# Nanobody substitutions against an Acidobacteriota hydrolase

Target hydrolase: MASKDNNSRRTIAVDFDGVIADYDGYKGVGVLGAPRGDVRDALALLRAEGWKIVIHTTRGHEEVGEYLRSNLIPHDEINSNSDYRTQGPKPVADVYWDDRAVCYSGDARSDIDRIRAFRTWSGRE

Starting nanobody, numbered sequentially along the chain: QVQLQESGGGLVQAGGSLRLSCAVSGITFSSSIMYWYRQAPGKQRELVAIIDNRLNTEYADSAKGRFTISRDNTKNTVYLQMDNLKPEDTAVYYCNALRRFNHYWGQGTQVTVSS

Predicted structure:
């Protein structure tokens, strides 16, 4: 585990498209979905409990940063966690909140079926 | 029962100041996240400011640099200091508390800014 700098707080890494913002497929740079009020509330509650909020996104930092500020979405960092020094690009977090995820169950044989059956926005029709 | 009571609204000339207050009872104020919203006639209600129990704040772009949200946990009260008011700030201002995914609303206080 990467060394921890300056705090003991828990961190959530939150995907942008499909969690913070409505999403039904990529429609180009600058095309962003409406903010989800229940996700904003959840992030506000977690931050009030002392969680660090890291936004984990493939979109550009300036575009997402402006969206988050304009919609009053609680956040601390985008695509990084300065509490740790790491060599890879994935920010360290205690929990990853993502609409496109399968948690490892301890049994890869069963998990592979969940992975194969997983439907993204493109397959939810 | 949960009660949120806004006060401090009124009529003020452009460039003036008002301080809104919202007294909260019936929930644990010190663990609540406090919001100010506003709604102008014919417009959608919009979020103006947020303050949590750790004093983190967020402001709408229209409020930055002019409005300040604060709280006093000893008085179970959240405030909105509004400076350099403009006619476009005219609205009913609502206090809102978020606790455990429940939103609790005040009745609102009218702010009217004359030119």
């Amino acid at each position: 585990m990467a060394s921890k700098d300056n705090n003991s707080r828990r961190t959530i890494a939150v995907d942008f498209d499909g969690v913070i913002a409505d999403y039904d497929g990529y429609k180009g740079v600058g095309v962003l979905g409406a903010p989800r009020g229940d996700v904003r509330d959840a992030l506000a509650l977690l931050r009030a409990e002392g969680w660090k909020i890291v936004i984990h996104t493939t979109r550009g930092h300036e575009e997402v940063g402006e969206y988050l500020r304009s919609n009053l979405i609680p956040h601390d960092e985008i695509n990084s966690n300065s509490d740790y020094r790491t060599q890879g690009p994935k920010p360290v977090a205690d929990v990853y909140w993502d609409d496109r995820a399968v948690c490892y169950s301890g049994d890869a044989r069963s998990d592979i079926d969940r992975i194969r059956a997983f439907r993204t926005w493109s397959g939810r029709e | 029962q949960v009660q949120l009571q806004e006060s401090g609204g009124g009529l003020v000339q452009a460039g003036g100041s008002l301080r809104l207050s919202c007294a909260v009872s019936g929930i644990t104020f010190s663990s609540s996240i406090m919001y100010w919203y506003r709604q102008a006639p014919g417009k959608q209600r919009e979020l103006v400011a947020i303050i949590d129990n750790r004093l983190n704040t967020e402001y709408a772009d229209s409020a930055k640099g002019r409005f300040t949200i604060s709280r006093d946990n000893t008085k179970n009260t959240v405030y909105l200091q509004m400076d350099n008011l403009k006619p476009e700030d005219t609205a009913v201002y609502y206090c809102n508390a978020l606790r455990r995914f429940n939103h609790y609303w005040g009745q609102g206080t009218q702010v009217t800014v004359s030119s």

All structures and binding effects here, however plausible, were computed rather than measured.

## Asp52 to Ala

Asp52 to Ala in the binder's CDR2 was expected to leave affinity about intact. Alanine kept the aspartate's contact with target Ala48, although binder Ile33 and Arg54 lost some nearby packing. The starting sequence remained the working design.

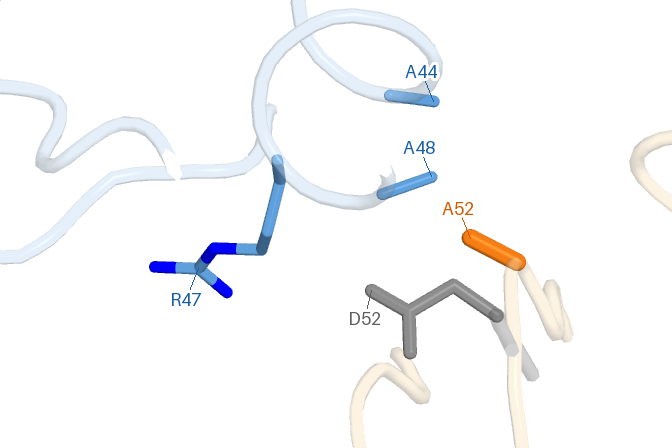
Asp52 to Ala near target Ala44, Arg47 and Ala48, with the old side chain gray, the new one orange and target residues blue. These views use one predicted model apiece and draw its polar contacts as dashes; only those that persist from model to model count as bonds in the text.

## Asn56 to Ile

With Asn56 changed to Ile in CDR2, the target was predicted to find the binder an essentially unchanged partner. Asparagine had only grazed target Arg47, while isoleucine rested against it. Binder Lys64 also came near the like-charged target Arg69, perhaps offsetting any benefit. Asn56 stayed.

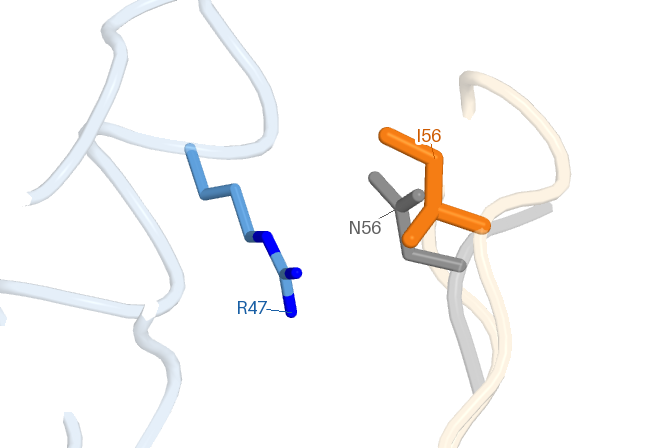
Asn56 to Ile beside target Arg47.

## Tyr59 to Ala, Leu98 to Ile

For Tyr59 to Ala with Leu98 to Ile, the computed call was weaker binding, and the mutant could not be placed reliably. Tyr59 in CDR2 had only brushed target Leu72, whereas Leu98 in CDR3 had lain against target Asp41 and Leu45. Isoleucine's earlier branching may have suited that helix poorly, but neither substitution was tested alone.

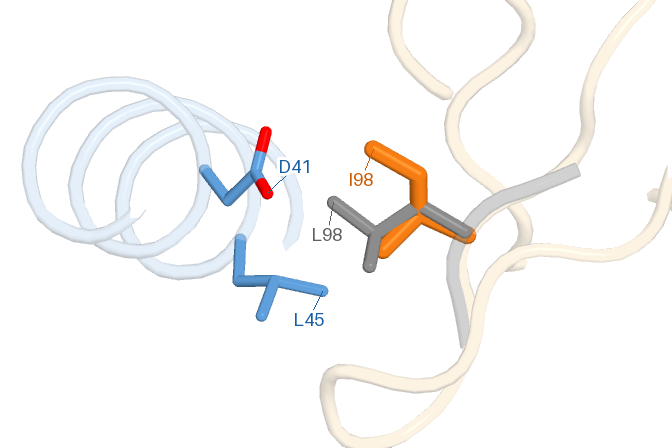
Leu98 to Ile beside target Asp41 and Leu45.

## Ile33 to Met, Asp52 to Ser

The Ile33 to Met, Asp52 to Ser mutant was predicted to bind far worse and was dropped. Ile33 in CDR1 had covered a nonpolar patch of target Ala44, Leu45 and Ala48, with binder Asp52 also meeting Ala48. No dependable model of the complex emerged to show which substitution mattered.

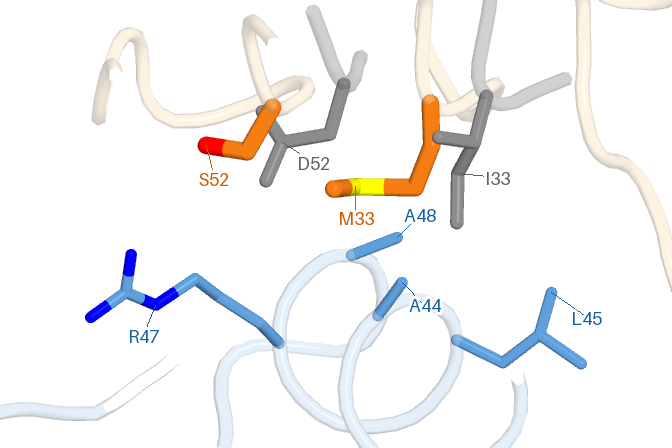
Ile33 to Met and Asp52 to Ser near target Ala44, Leu45, Arg47 and Ala48.

## Ile33 to Ser, Tyr35 to Leu, Phe101 to Trp

Ile33 to Ser, Tyr35 to Leu and Phe101 to Trp together were expected to lower affinity, and were discarded. The mutant's position was uncertain. It put a polar group at the nonpolar patch, removed Tyr35's hydrogen bond from CDR1 to target Asp41, and enlarged the CDR3 ring that had met target Ala42 and Leu45. Any of these could have contributed.

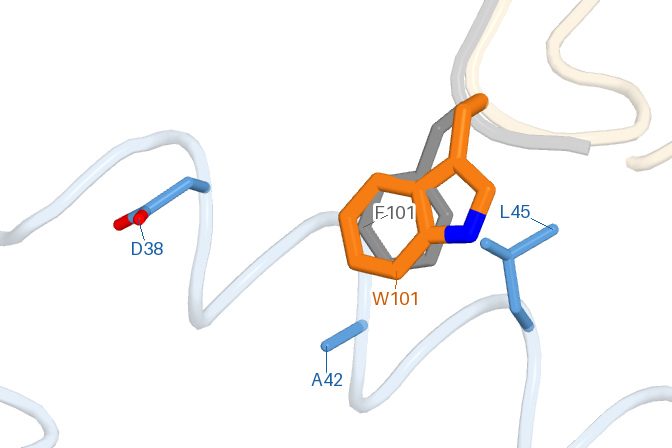
Phe101 to Trp near target Asp38, Ala42 and Leu45.

## Arg54 to Ile

With Arg54 changed to Ile in CDR2, the binder was modelled as about an equal partner. Arginine had hydrogen-bonded to the backbone of target Ala48 and Glu49 and touched Ala48 and Gly50. Isoleucine kept only the packing against Ala48, suggesting that those hydrogen bonds were dispensable here. Arg54 stayed.

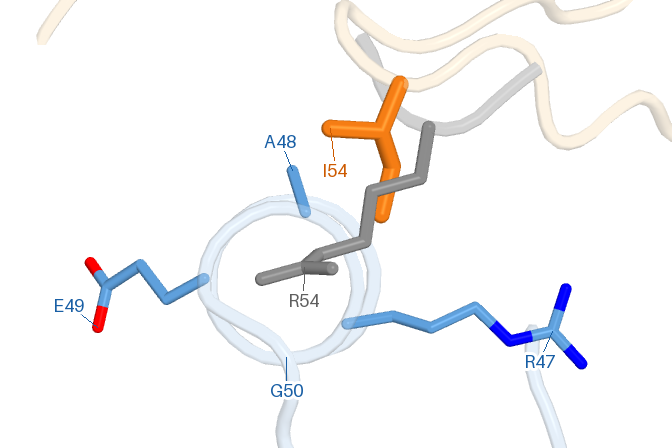
Arg54 to Ile near target Arg47, Ala48, Glu49 and Gly50.

## Asn53 to Arg, Glu58 to Tyr, Phe101 to Met

For Asn53 to Arg, Glu58 to Tyr and Phe101 to Met, the computed call was greatly improved binding, and this mutant became the working design.

In CDR2, Arg53 kept the asparagine's contact with target Ala48 and added a hydrogen bond to its backbone, where carbonyls at a helix end suit a positive donor. Tyr58 traded the salt bridge with target Arg47 for a hydrogen bond, and its ring extended the packing from target Leu72 to Pro74. In CDR3, flexible Met101 retained target Ala42 and Leu45 and also reached Asp41. The gain could not be assigned to any one substitution.

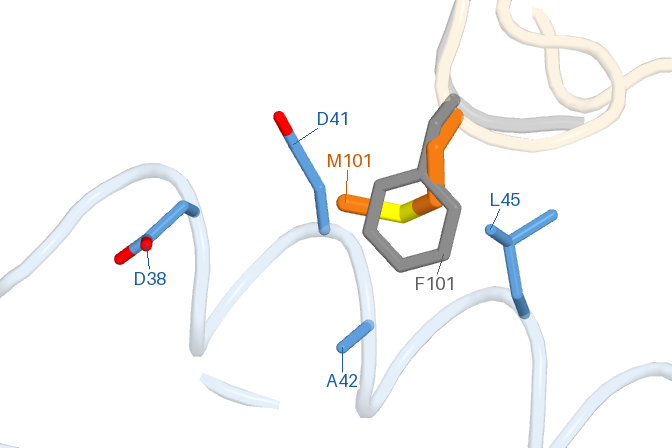
Phe101 to Met near target Asp38, Asp41, Ala42 and Leu45.

## Asp52 to Trp, Asn56 to Gln, Leu98 to His

The Asp52 to Trp, Asn56 to Gln, Leu98 to His mutant was predicted to bind far worse and was dropped. It had no trustworthy placement. Tryptophan may have crowded target Ala48, or polar histidine may have replaced leucine poorly against target Asp41 and Leu45. Binder Asn56 had had little contact to lose.

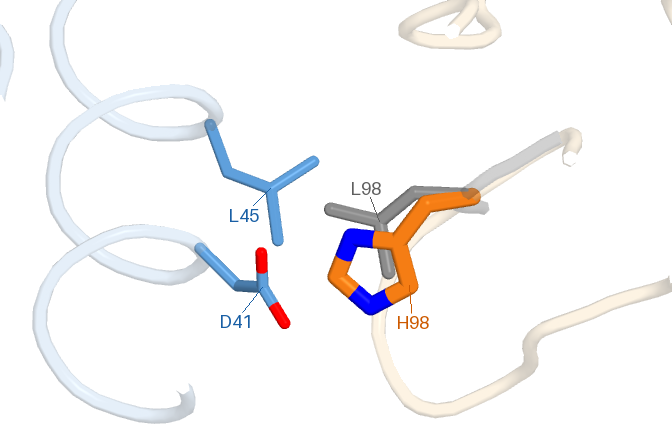
Leu98 to His, laid onto the earlier design's pose, beside target Asp41 and Leu45.

## Tyr58 to Gln, Tyr59 to Met

Tyr58 to Gln with Tyr59 to Met was expected to lower affinity, so both tyrosines stayed. Gln58 still met target Leu72 and gained a hydrogen bond to the backbone of target Ile73, but lost Arg47 and Pro74. Position 59 remained marginal with either side chain, which made the losses at 58 the likelier cause.

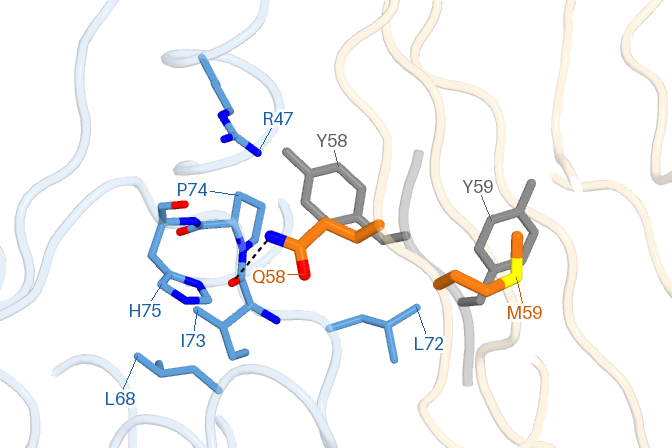
Tyr58 to Gln and Tyr59 to Met near target Arg47, Leu68, Leu72, Ile73, Pro74 and His75.

## Met101 to Ile

With Met101 changed to Ile, the target was predicted to find the binder a much looser partner, and no convincing complex formed in the model. Methionine had stretched across target Asp41, Ala42 and Leu45. Phenylalanine had also been accommodated, so isoleucine probably lacked the reach or branched too near the backbone. Met101 stayed.

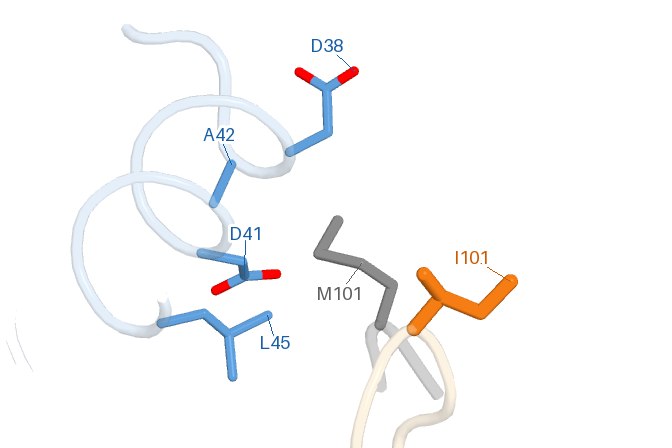
Met101 to Ile, laid onto the earlier design's pose, near target Asp38, Asp41, Ala42 and Leu45.

## Arg54 to Gly

For Arg54 to Gly, the computed call was greatly weakened binding, and arginine was retained. Glycine made no lasting contact where arginine had engaged target Ala48 and Glu49, and binder Met101 lost target Asp41 and Ala42. Since isoleucine had been tolerated in the starting design, the cause was plausibly lost packing or a floppier CDR2, more than lost charge.

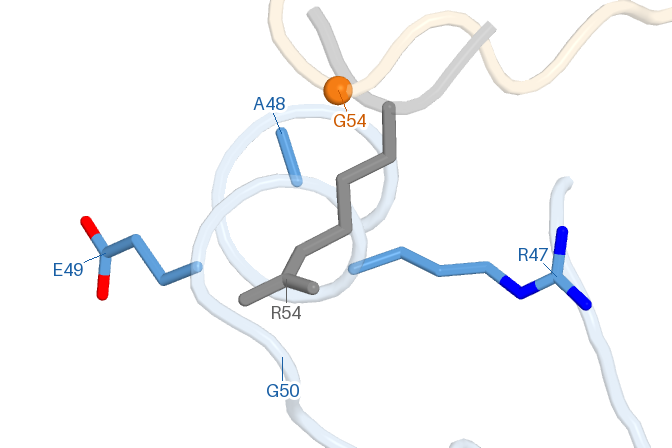
Arg54 to Gly near target Arg47, Ala48, Glu49 and Gly50.

## Tyr35 to Met, Tyr58 to Glu, Tyr59 to Ile

The Tyr35 to Met, Tyr58 to Glu, Tyr59 to Ile mutant brought no clear predicted gain or loss and was not adopted. Met35 gave up the hydrogen bond to target Asp41, while Ile59 stayed peripheral. Glu58 lost target Pro74 but restored the salt bridge to Arg47. Compared with the glutamine mutant, this hinted that engaging target Arg47 mattered, though the accompanying substitutions differed.

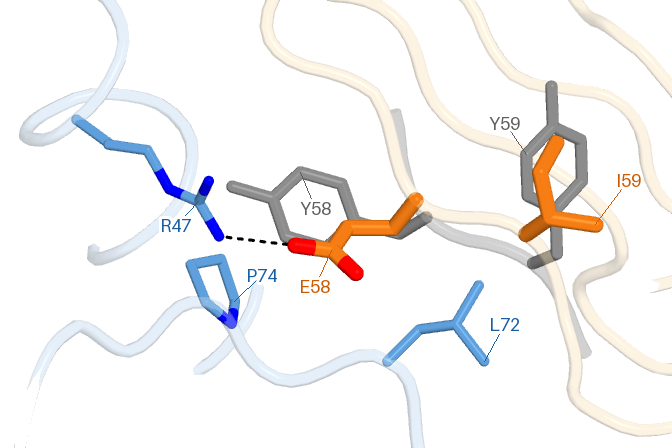
Tyr58 to Glu and Tyr59 to Ile near target Arg47, Leu72 and Pro74.

## Asp52 to Ser, Tyr59 to Ala

Asp52 to Ser with Tyr59 to Ala was expected to lower affinity sharply, and was discarded. The mutant could not be positioned with confidence. Asp52 had touched target Ala48, and Tyr59 had only skimmed target Arg69 and Leu72, so the contacts did not explain so large a loss.

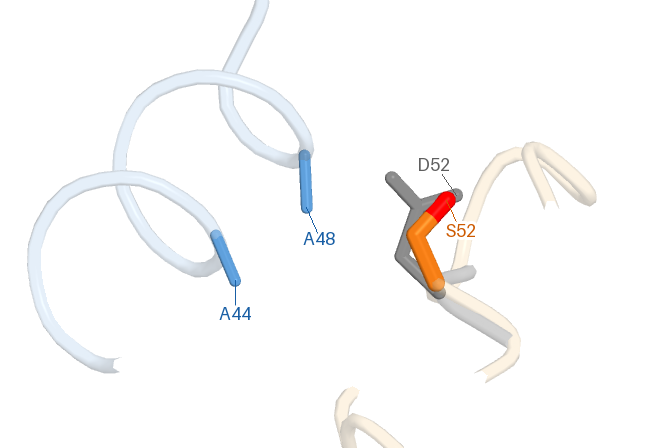
Asp52 to Ser, laid onto the earlier design's pose, near target Ala44 and Ala48.

## Ile33 to Val, Tyr35 to Met

With Ile33 changed to Val and Tyr35 to Met, the binder was predicted to be a tighter partner, and it became the working design. Val33 kept target Ala44 but lost Leu45, and Met35 only grazed target Asp41, without the hydrogen bond. Meanwhile, binder Met101 gained target Asp38 and binder Arg54 regained target Gly50. Slimmer CDR1 side chains may have let the neighboring loops settle closer.

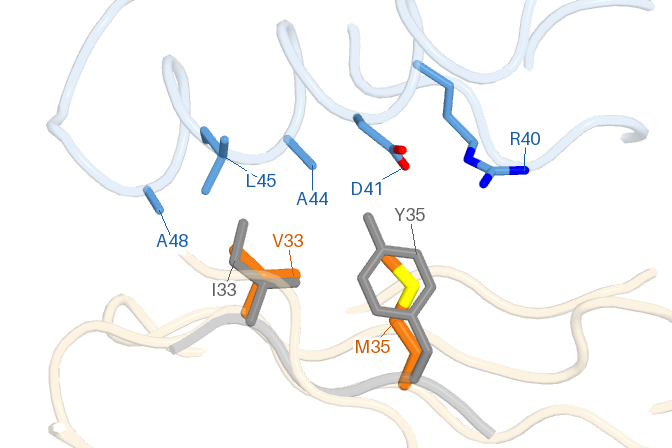
Ile33 to Val and Tyr35 to Met near target Arg40, Asp41, Ala44, Leu45 and Ala48.

## Arg53 to Leu, Asn56 to Gln

For Arg53 to Leu with Asn56 to Gln, the computed call was weakened binding, and neither was kept. Leu53 lay against target Ala48 but could not supply arginine's hydrogen bond to its backbone, a likely cost. Gln56, like asparagine, scarcely reached target Arg47. Binder Asp61 also approached the like-charged target Glu66.

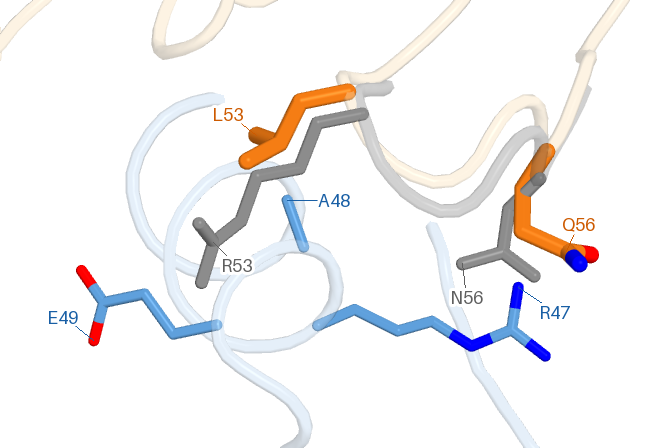
Arg53 to Leu and Asn56 to Gln near target Arg47, Ala48 and Glu49.

## Asp52 to Ala, on the Val33 and Met35 background

The Asp52 to Ala mutant was now predicted to bind better and became the working design. Alanine touched target Arg47 as well as Ala48, and binder Asn56 settled against that arginine. Binder Tyr37 lost a hydrogen bond to target Arg40, and binder Arg54 lost packing.

Removing a carboxylate from beside a nonpolar surface may have eased the approach. The same substitution had been neutral in the starting design, so its benefit evidently depended on those adopted since.

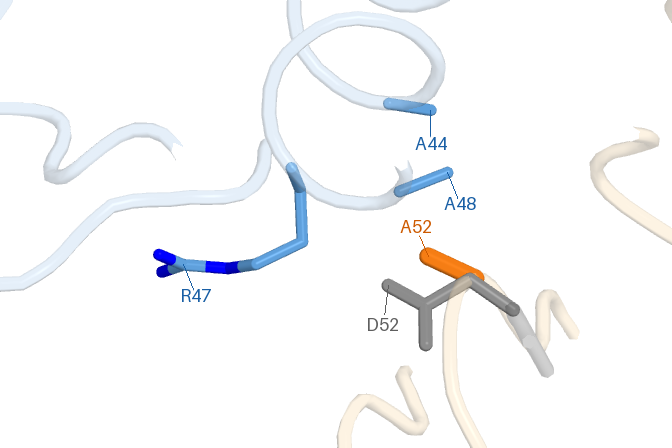
Asp52 to Ala near target Ala44, Arg47 and Ala48.

## Asn56 to Phe

Asn56 to Phe was expected to lower affinity greatly, and was rejected. Asparagine now sat against target Arg47, and the mutant gave no reliable model of the complex. Isoleucine had been tolerated earlier, so a rigid aromatic ring was perhaps too large for the space.

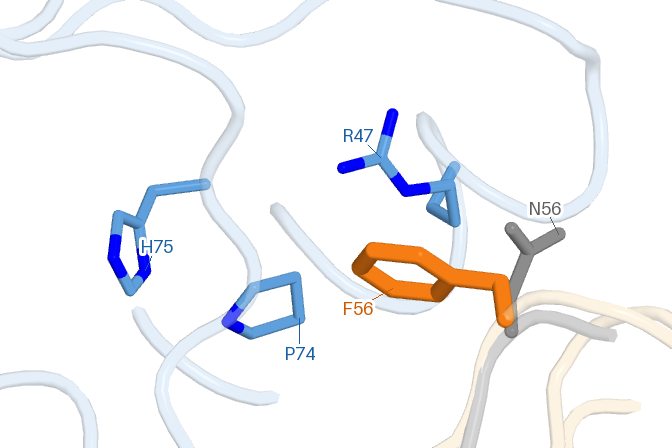
Asn56 to Phe, laid onto the earlier design's pose, near target Arg47, Pro74 and His75.

## Arg99 to Lys

With Arg99 changed to Lys in CDR3, the target was predicted to find the binder much the same partner. Both positive side chains only brushed target Leu45, so little was at stake. Arg99 stayed.

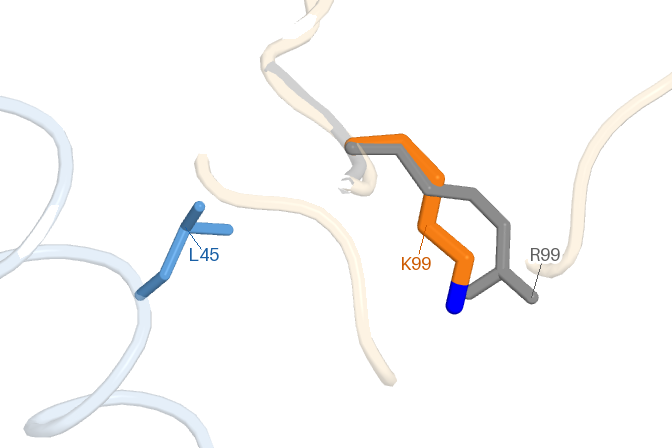
Arg99 to Lys near target Leu45.

## The final design and what the predictions favored

The best design carried Val33, Met35, Ala52, Arg53, Tyr58 and Met101. It had a confidently modelled interface and was predicted to bind far better than the start.

Final sequence: QVQLQESGGGLVQAGGSLRLSCAVSGITFSSSVMMWYRQAPGKQRELVAIIARRLNTYYADSAKGRFTISRDNTKNTVYLQMDNLKPEDTAVYYCNALRRMNHYWGQGTQVTVSS

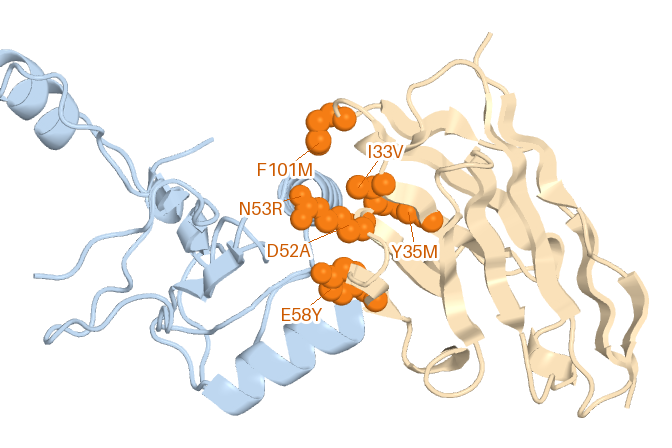
The final complex, with the target pale blue, the binder pale orange and the side chains that differ from the start as orange spheres.

The predictions favored nonpolar coverage of the target helix from Asp38 to Glu49. Compact Val33 met target Ala44 and, in the final model, Leu45 again. Leu98 and long, flexible Met101 covered target Asp41 and Leu45, while binder His103 hydrogen-bonded to that aspartate. The hydrogen bond from binder Tyr35 was expendable.

Around target Arg47 and Ala48, they favored a small nonpolar residue at binder position 52, a long hydrogen-bond donor at 53, a substantial side chain at 54 and a modest one at 56. Position 58 did best when engaging target Arg47, with tyrosine also joining binder Leu47 and Ile50 against target Leu72.

The clearest substitutions to avoid, each predicted to be very costly alone, were Ile at 101, Gly at 54 and Phe at 56. Ser or Trp at 52, Ala at 59, and Ile or His at 98 appeared only in combinations predicted to bind worse, so they remained suspect without being individually implicated.